The surface covered by the binder lay mainly along a helical stretch of 50S ribosomal protein L9 from Gulosibacter, where alanines and leucines sat among long, charged side chains. The binder, a 70-residue miniprotein, met this surface with its first and third helices.

Target sequence: MAKVILTHEVNGLGEAGDVVEVKNGYARNYLVPQGYAVHWTSGGELQVAALRKAREARELKTVEEAKALKASLEAAIVKVYVKAGADGRLFGSVRPADVADAVAEQGIGTIDKRKVIFPAPVKTLGDHFIIVKLGNDIEAKTKLQVIQAR

Starting binder sequence: SEEEREKIRRTLRELMEEMRREYENGGFGGFDDSEEFRKFMREMEEAVDNGDFEEAFDLFDEFIEKYFIQ

Backbone model:
């Protein structure tokens, strides 16, 4: 006989969450491979519960960090130094990497350049608005100041 | 914010309580070093109370790796 925890309702056996004893072959050859159950062990049950709670705490910590970075970005003006023509037009546009580098250089924090969103291409000097995605549906509405480099 | 940090602290205390309950009910699947468990729990509690959540996560990971591999 094998003890298993059902992960799905199984007619004639029980509901999800039930601990049941079945023949070893039934567990090994049907319930476990089909994903209807996992083998019950006291050590394994403890590890799952503790790991789930630790994962929950880490997710909350990630949210806390993202919100702190959002506050820092929204309180700051991110300054990017670029070459521009006499009329204030860039010879291209501000790149996501330029923003990420500037955020790090200003000591604001670290952002993923792939999460920098330009509502419109930034092709001129001056003040602009961009969005930095920080995960967990958290975004920072970030003021960008594009400045003529020498 | 303090609200978010309190949620983290509460959740880590729930983790500690789950670990304490299982230890009292026969250990962690055969873990029997009560001094090491009590040391771990004291260090975790201090880190959580002080808001040193990264230390709390490191302590938890070290305990799991050392005593419950795989």
């Amino acid at each position: 006989m094998a003890k298993v925890i059902l992960t799905h309702e199984v007619n004639g056996l029980g509901e999800a969450g039930d601990v049941v004893e079945v023949k070893n072959g039934y567990a090994r050859n049907y319930l476990v491979p089909q994903g209807y159950a996992v083998h019950w062990t006291s050590g394994g049950e403890l590890q799952v519960a503790a790991l789930r709670k630790a994962r929950e705490a880490r997710e909350l910590k990630t949210v806390e960090e993202a919100k702190a970075l959002k506050a820092s970005l929204e309180a700051a003006i991110v300054k990017v130094y670029v070459k521009a023509g006499a009329d204030g037009r860039l010879f291209g546009s501000v790149r996501p990497a330029d923003v990420a580098d500037a955020v790090a250089e200003q000591g604001i924090g670290t952002i993923d350049k792939r999460k920098v969103i330009f509502p419109a291409p930034v092709k001129t000097l001056g003040d602009h608005f961009i969005i930095v995605k920080l995960g967990n549906d958290i975004e920072a509405k970030t003021k960008l100041q594009v400045i003529q480099a020498r | 914010s303090e609200e978010e940090r309190e949620k983290i602290r509460r959740t880590l205390r729930e983790l500690m309580e789950e670990m304490r309950r299982e230890y009292e009910n026969g250990g962690f699947g055969g873990f029997d070093d009560s001094e090491e468990f009590r040391k771990f729990m004291r260090e975790m509690e201090e880190a959580v109370d002080n808001g040193d959540f990264e230390e709390a996560f490191d302590l938890f990971d070290e305990f799991i790796e050392k005593y419950f591999i795989q």

All structures and effects on binding described here were computed, and none was measured. Each variant was compared with the incumbent, the best design up to that point, and its substitutions were carried forward only if it became the new incumbent.

## Variant 1: G29N

G29N left computed binding essentially unchanged. Neither glycine nor asparagine at this binder loop position made a persistent contact with the target, which probably explained the indifference.

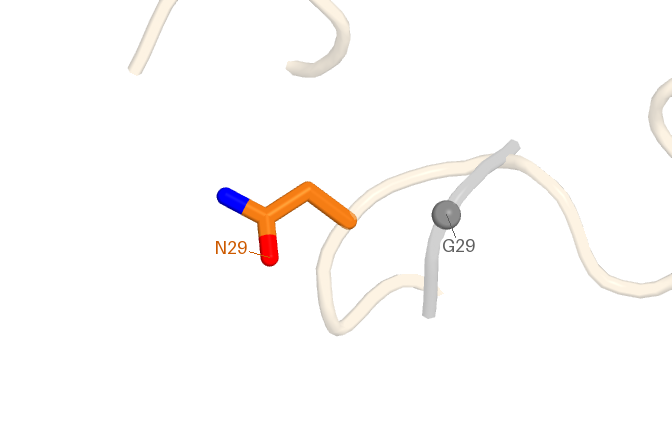
G29N, with the old binder laid onto the new pose and no target residue near enough to draw; close-ups show old side chains in gray, new ones in orange and target residues in blue. These views use one predicted model apiece and draw its polar contacts as dashes; the text follows the consensus of the predictions, so the two can differ.

## Variant 2: E4D, F60T and D61E

Together, E4D, F60T and D61E were predicted to be severely damaging. In the incumbent, E4 in helix 1 and D61 in helix 3 formed salt bridges with target K67 and R58, respectively, while F60 covered target L51 and A54. The variant could not be placed reliably, and no single substitution could be blamed.

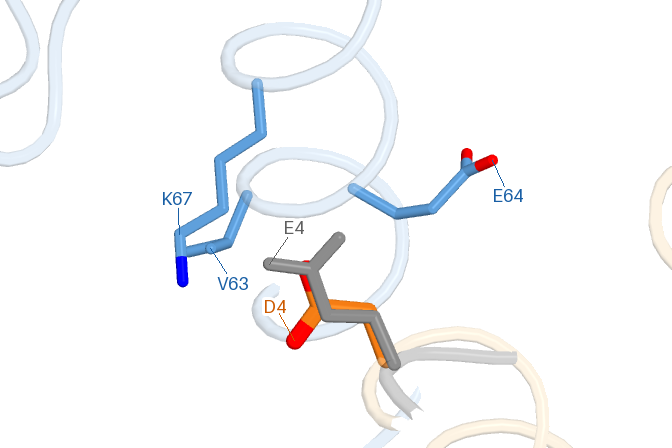
E4D laid onto the earlier pose, with target V63, E64 and K67.

## Variant 3: E4I

E4I was computed to be favorable and gave a new incumbent. Glutamate had lain against target E64 and paired with K67, whereas isoleucine contacted target L60, V63 and E64. Covering this nonpolar patch apparently outweighed the salt bridge. Elsewhere, binder F68 gained contact with target L51, and binder T11 lost contact with target L60.

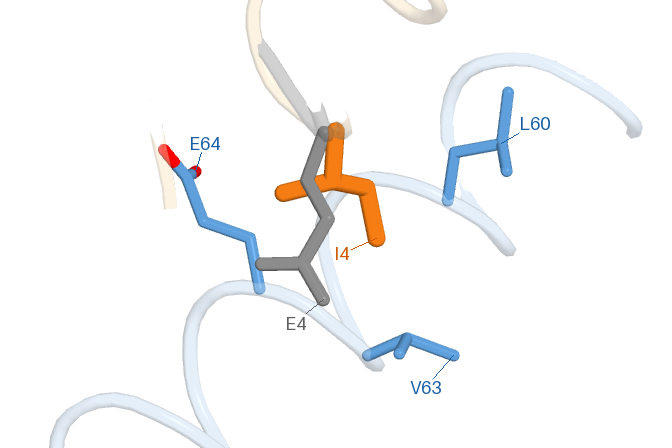
E4I with target L60, V63 and E64, the old binder laid onto the new pose.

## Variant 4: F68M

F68M was predicted to be tolerated, without benefit. From the binder's C-terminal loop, phenylalanine had reached target T7, V38, Q47 and L51. Methionine kept only Q47, suggesting that the ring's wider reach added little.

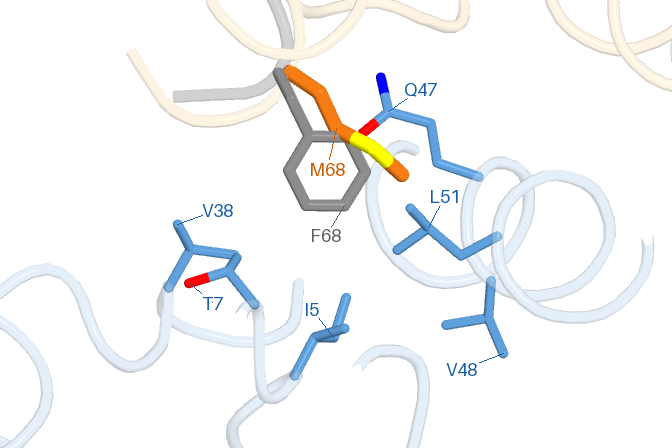
F68M with target I5, T7, V38, Q47, V48 and L51.

## Variant 5: E14D, F57W and F68N

With E14D, F57W and F68N, computed binding fell steeply, and no dependable binding mode emerged. Binder E14 had paired with target K53, and binder F57 had rested on target A57, R58 and K61. A shorter acid, a bulkier ring or a polar residue at position 68 could each have contributed.

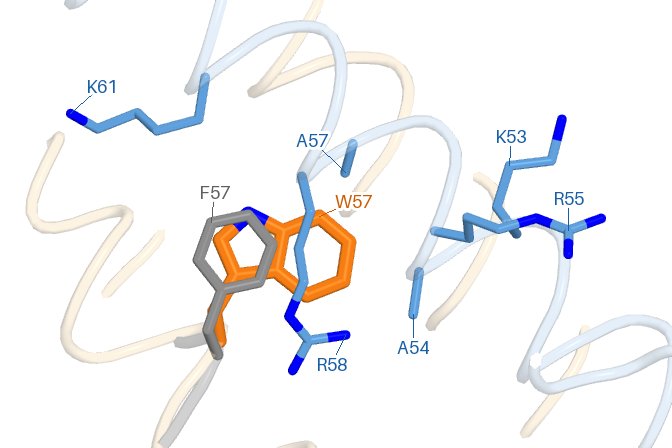
F57W laid onto the earlier pose, with target K53, A54, R55, A57, R58 and K61.

## Variant 6: E14H

E14H was expected to reduce affinity. Histidine at this helix 1 position still touched target K53 but formed no salt bridge, so the negative charge probably mattered. Binder I4, E18 and E22 also lost contact with target V63, A50 and Q47, respectively.

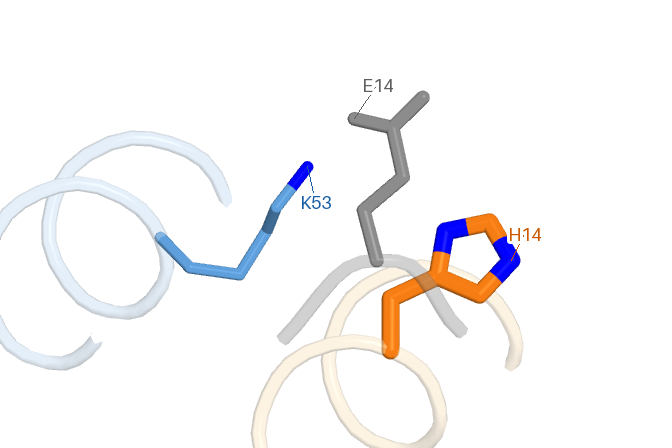
E14H beside target K53.

## Variant 7: F60Q

F60Q was computed to be strongly unfavorable. The phenylalanine had covered target L51 and A54, and with glutamine the binder's placement became uncertain. A polar amide was presumably a poor partner for this nonpolar patch, as threonine may have been in variant 2.

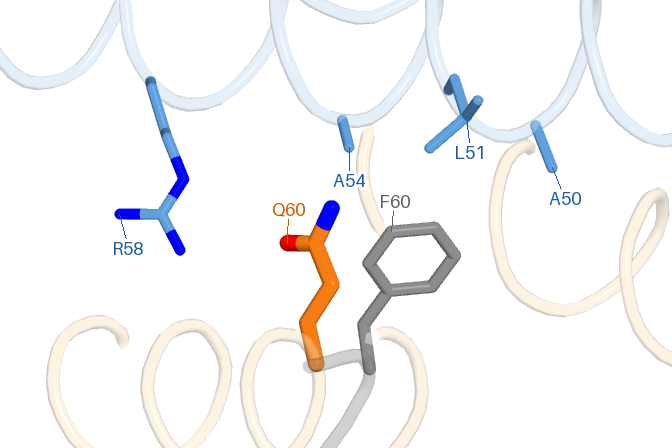
F60Q with target A50, L51, A54 and R58.

## Variant 8: E22V

E22V raised computed binding and was carried forward. Valine, late in helix 1, kept the contacts with target L46 and Q47 but gave up glutamate's hydrogen bond to the Q47 backbone. A compact nonpolar group may have suited the leucine better. Binder N25 also gained target L46, binder F68 exchanged target V38 for A50, and binder E18 lost target A49.

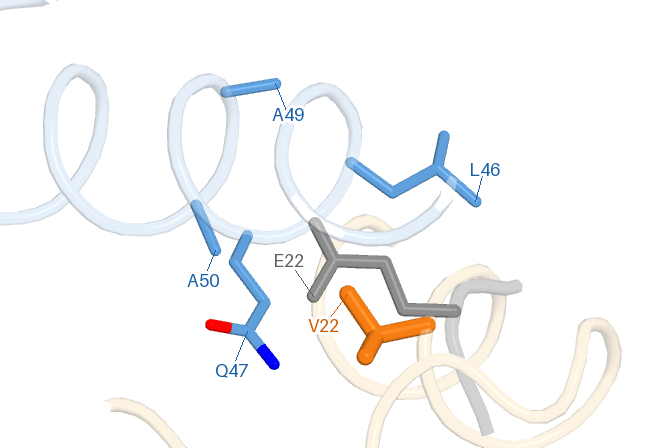
E22V with target L46, Q47, A49 and A50.

## Variant 9: I64V

I64V was predicted to be neutral. Isoleucine in helix 3 had only grazed target L51. Valine made a firmer contact despite being smaller, but this apparently counted for little.

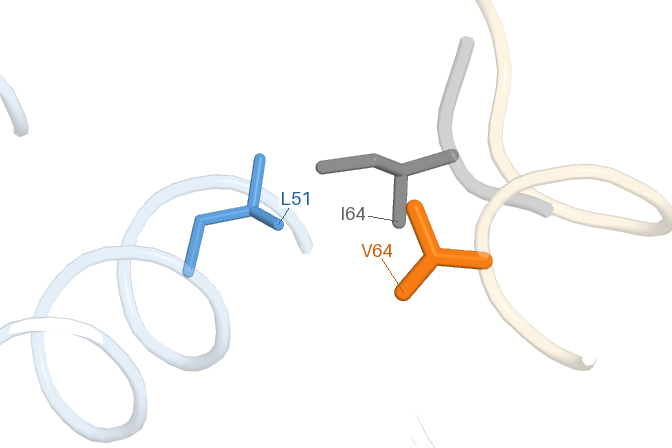
I64V beside target L51.

## Variant 10: K7R, T11V and R21K

After K7R, T11V and R21K, all in helix 1, computed binding stayed about level. R7 engaged target L60 more fully than lysine had, V11 kept threonine's contacts with target K53, E56, A57 and L60, and position 21 still only brushed target L46. Binder E14 came near the like charge of target E56, possibly offsetting a small gain.

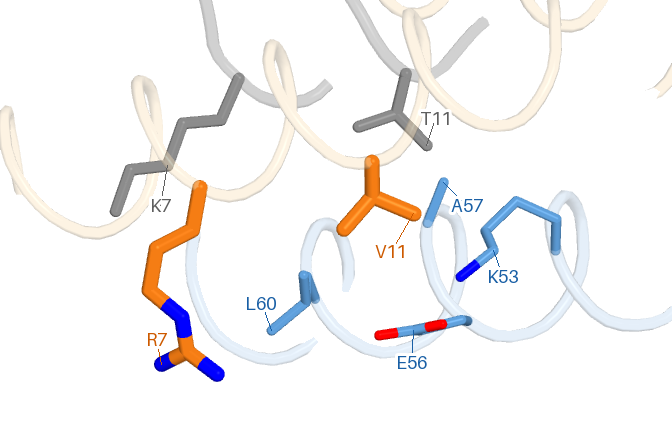
T11V and K7R with target K53, E56, A57 and L60.

## Variant 11: I8W

I8W was expected to reduce affinity greatly. Isoleucine in helix 1 had fitted among target L60, K61 and E64. No credible complex was obtained with tryptophan, whose indole ring was probably too large for that space.

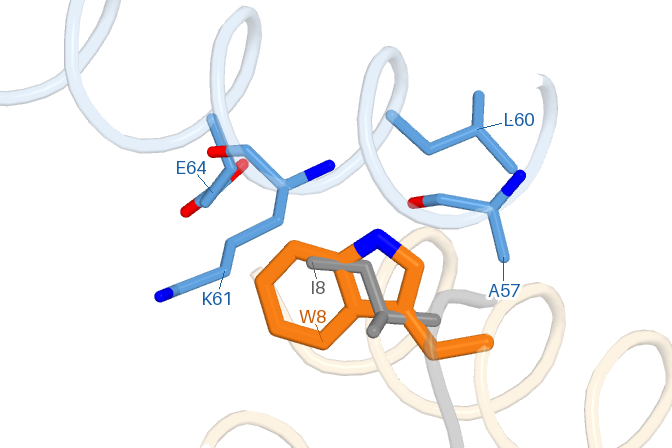
I8W with target A57, L60, K61 and E64.

## Variant 12: K7R

Alone, K7R made no appreciable difference to predicted affinity. Arginine again lay against target L60, which lysine had scarcely reached, illustrating that an added contact need not improve a design.

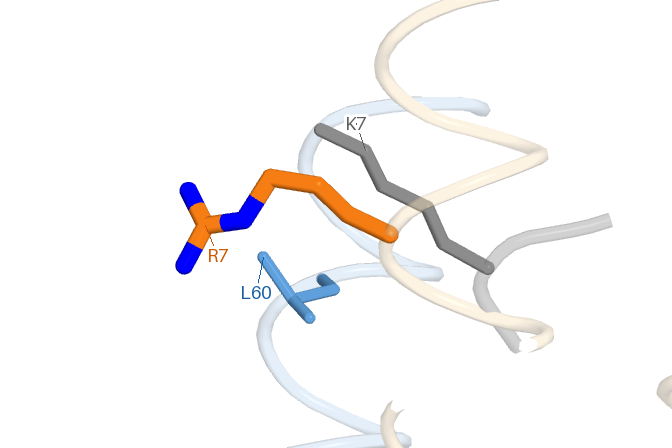
K7R beside target L60.

## Variant 13: F40I

F40I was computed to be neutral. Neither side chain at this helix 2 position engaged the target consistently, and the indirect changes may have cancelled out. Binder E18 and F60 gained target A49 and A50, respectively, while binder F68 lost A50 and binder G27 lost its backbone hydrogen bond to target Q47.

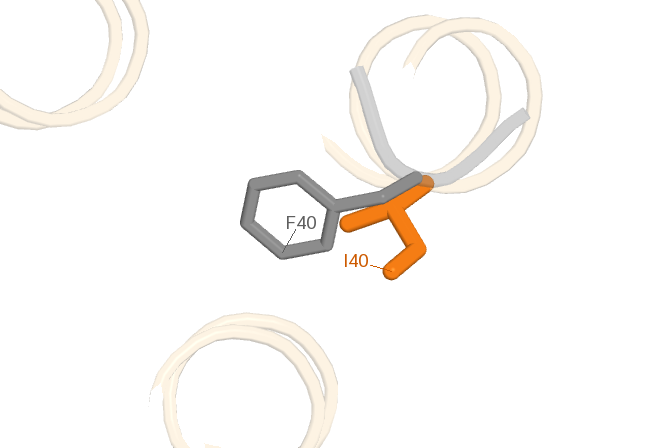
F40I, the old binder laid onto the new pose, with no target residue near enough to draw.

## Variant 14: T11V, F40I and I69S

The combination of T11V, F40I and I69S was predicted to be advantageous and became the incumbent. V11 retained threonine's partners, and I40 remained off the interface. In the C-terminal loop, I69 had only skimmed target Q47, whereas S69 contacted target T41 and formed a hydrogen bond with it.

That bond was a plausible source of the gain, since the other substitutions had appeared in neutral variants, but I69S was never tested alone. Among other shifts, binder K7, F60 and F68 gained target L60, A50 and V38, respectively, and binder G27 lost its hydrogen bond.

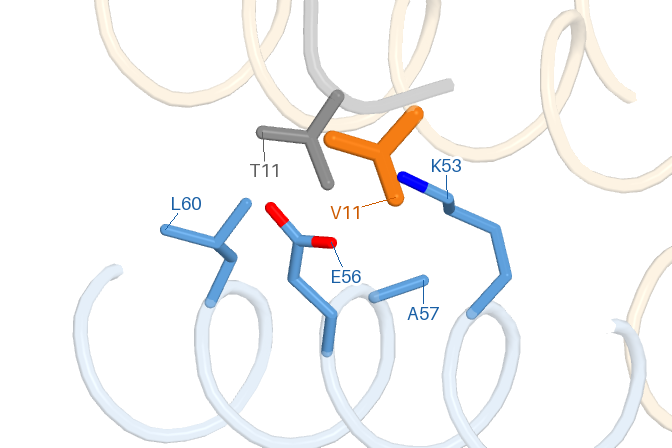
T11V with target K53, E56, A57 and L60.

## Variant 15: F68M

In this background, F68M again had little effect on computed binding. Methionine preserved the contacts with target Q47 and L51 and lost V38, so a flexible nonpolar chain seemed an adequate replacement for the ring.

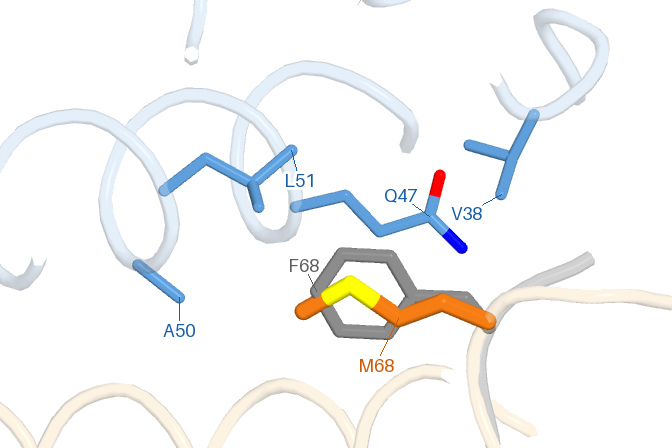
F68M with target V38, Q47, A50 and L51.

## Variant 16: F57E, F68S and S69E

F57E, F68S and S69E were jointly computed to be highly unfavorable, leaving the binder without a well-defined position. They removed the ring on target A57 and R58, the ring on target V38, Q47 and L51, and the serine bonded to target T41. Lost nonpolar coverage was a likely cause, although the effects could not be separated.

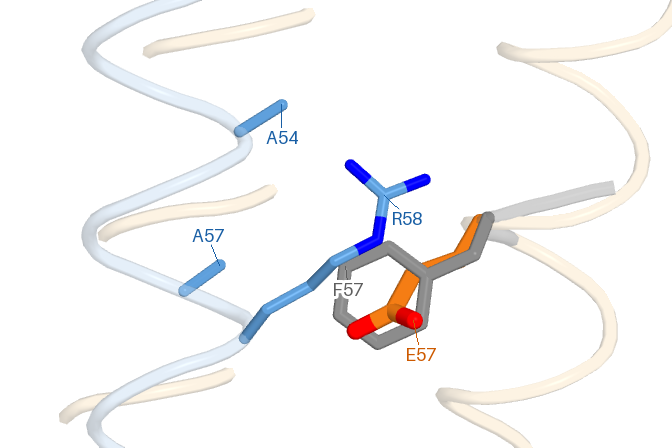
F57E laid onto the earlier pose, with target A54, A57 and R58.

## Variant 17: R5M, R21Q and E54M

With R5M, R21Q and E54M, computed binding went down sharply, and the complex could not be modelled with confidence. Binder R5 had formed a salt bridge with target E64, and binder R21 had leaned on target L46. Losing these may have outweighed any relief of repulsion between binder E54 and target E65, but the contacts did not establish the cause.

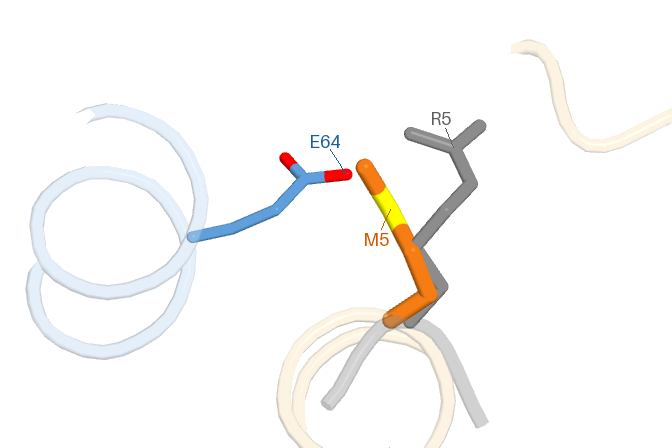
R5M laid onto the earlier pose, with target E64.

## Variant 18: I8Q

I8Q was predicted to be very damaging and yielded no trustworthy arrangement of the two proteins. As both glutamine and tryptophan had failed, the site formed by target L60, K61 and E64 appeared to require nonpolar character as well as modest size.

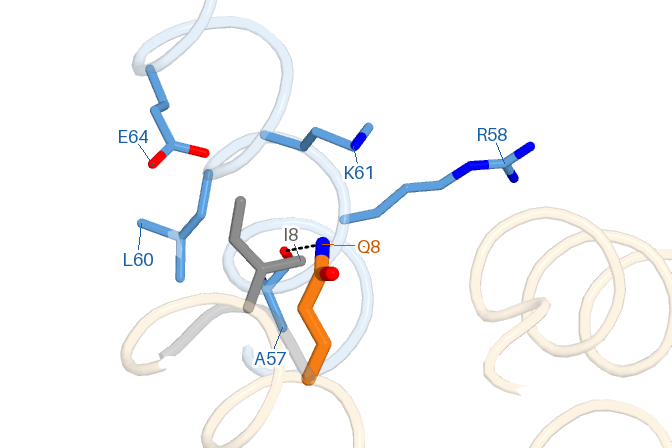
I8Q with target A57, R58, L60, K61 and E64.

## Variant 19: F57L, I64V and F68M

F57L, I64V and F68M were predicted to be tolerated together but did not displace the incumbent. L57 kept target R58 and lost A57, V64 settled against target T7, and M68 kept target Q47 and L51. Binder E54 also no longer lay near target E65. All three positions stayed nonpolar, which may have preserved the fit.

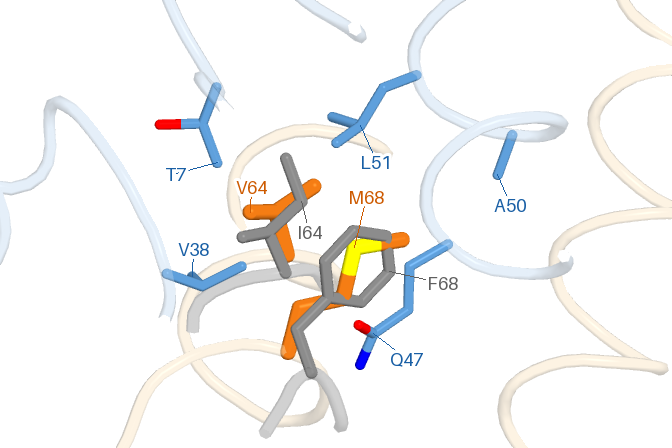
F68M and I64V with target T7, V38, Q47, A50 and L51.

## The resulting design and the target's preferences

The best design was variant 14, which carried E4I, T11V, E22V, F40I and I69S. It had a confidently modelled interface and was predicted to bind far better than the starting design.

Final binder sequence: SEEIREKIRRVLRELMEEMRRVYENGGFGGFDDSEEFRKIMREMEEAVDNGDFEEAFDLFDEFIEKYFSQ

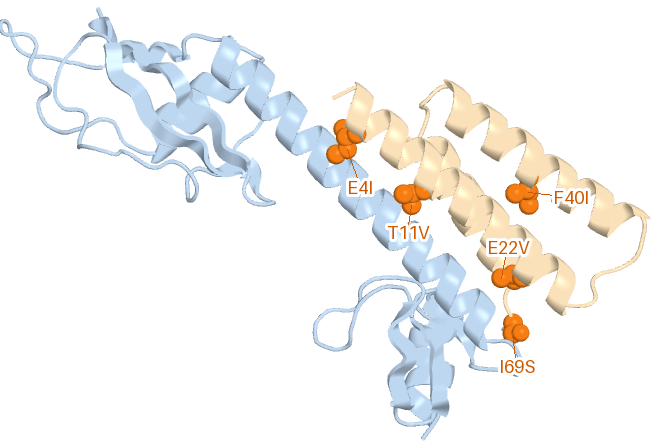
The final complex, with the target in pale blue, the binder in pale orange and side chains that differ from the start as orange spheres.

The predictions favored a nonpolar binder face over target A50, L51, A54, A57 and L60, supplied by I8, V11, L12 and L15 in helix 1 and F57 and F60 in helix 3. Single substitutions most clearly supported a medium-sized aliphatic residue at binder position 8, phenylalanine over a polar residue at 60, and branched nonpolar residues over glutamate at 4 and 22. Positions 57, 64 and 68 accepted conservative nonpolar replacements.

Around this face, the favored design paired binder E14, R5 and D61 with target K53, E64 and R58, respectively, and offered the S69 hydroxyl to target T41, although of these only E14 was changed in isolation. The predictions argued against a bulky or polar residue at binder position 8, a polar residue at 60 and loss of the acid at 14. Less directly, they also argued against making 57 and 68 polar, or replacing R5, R21 and E54 together.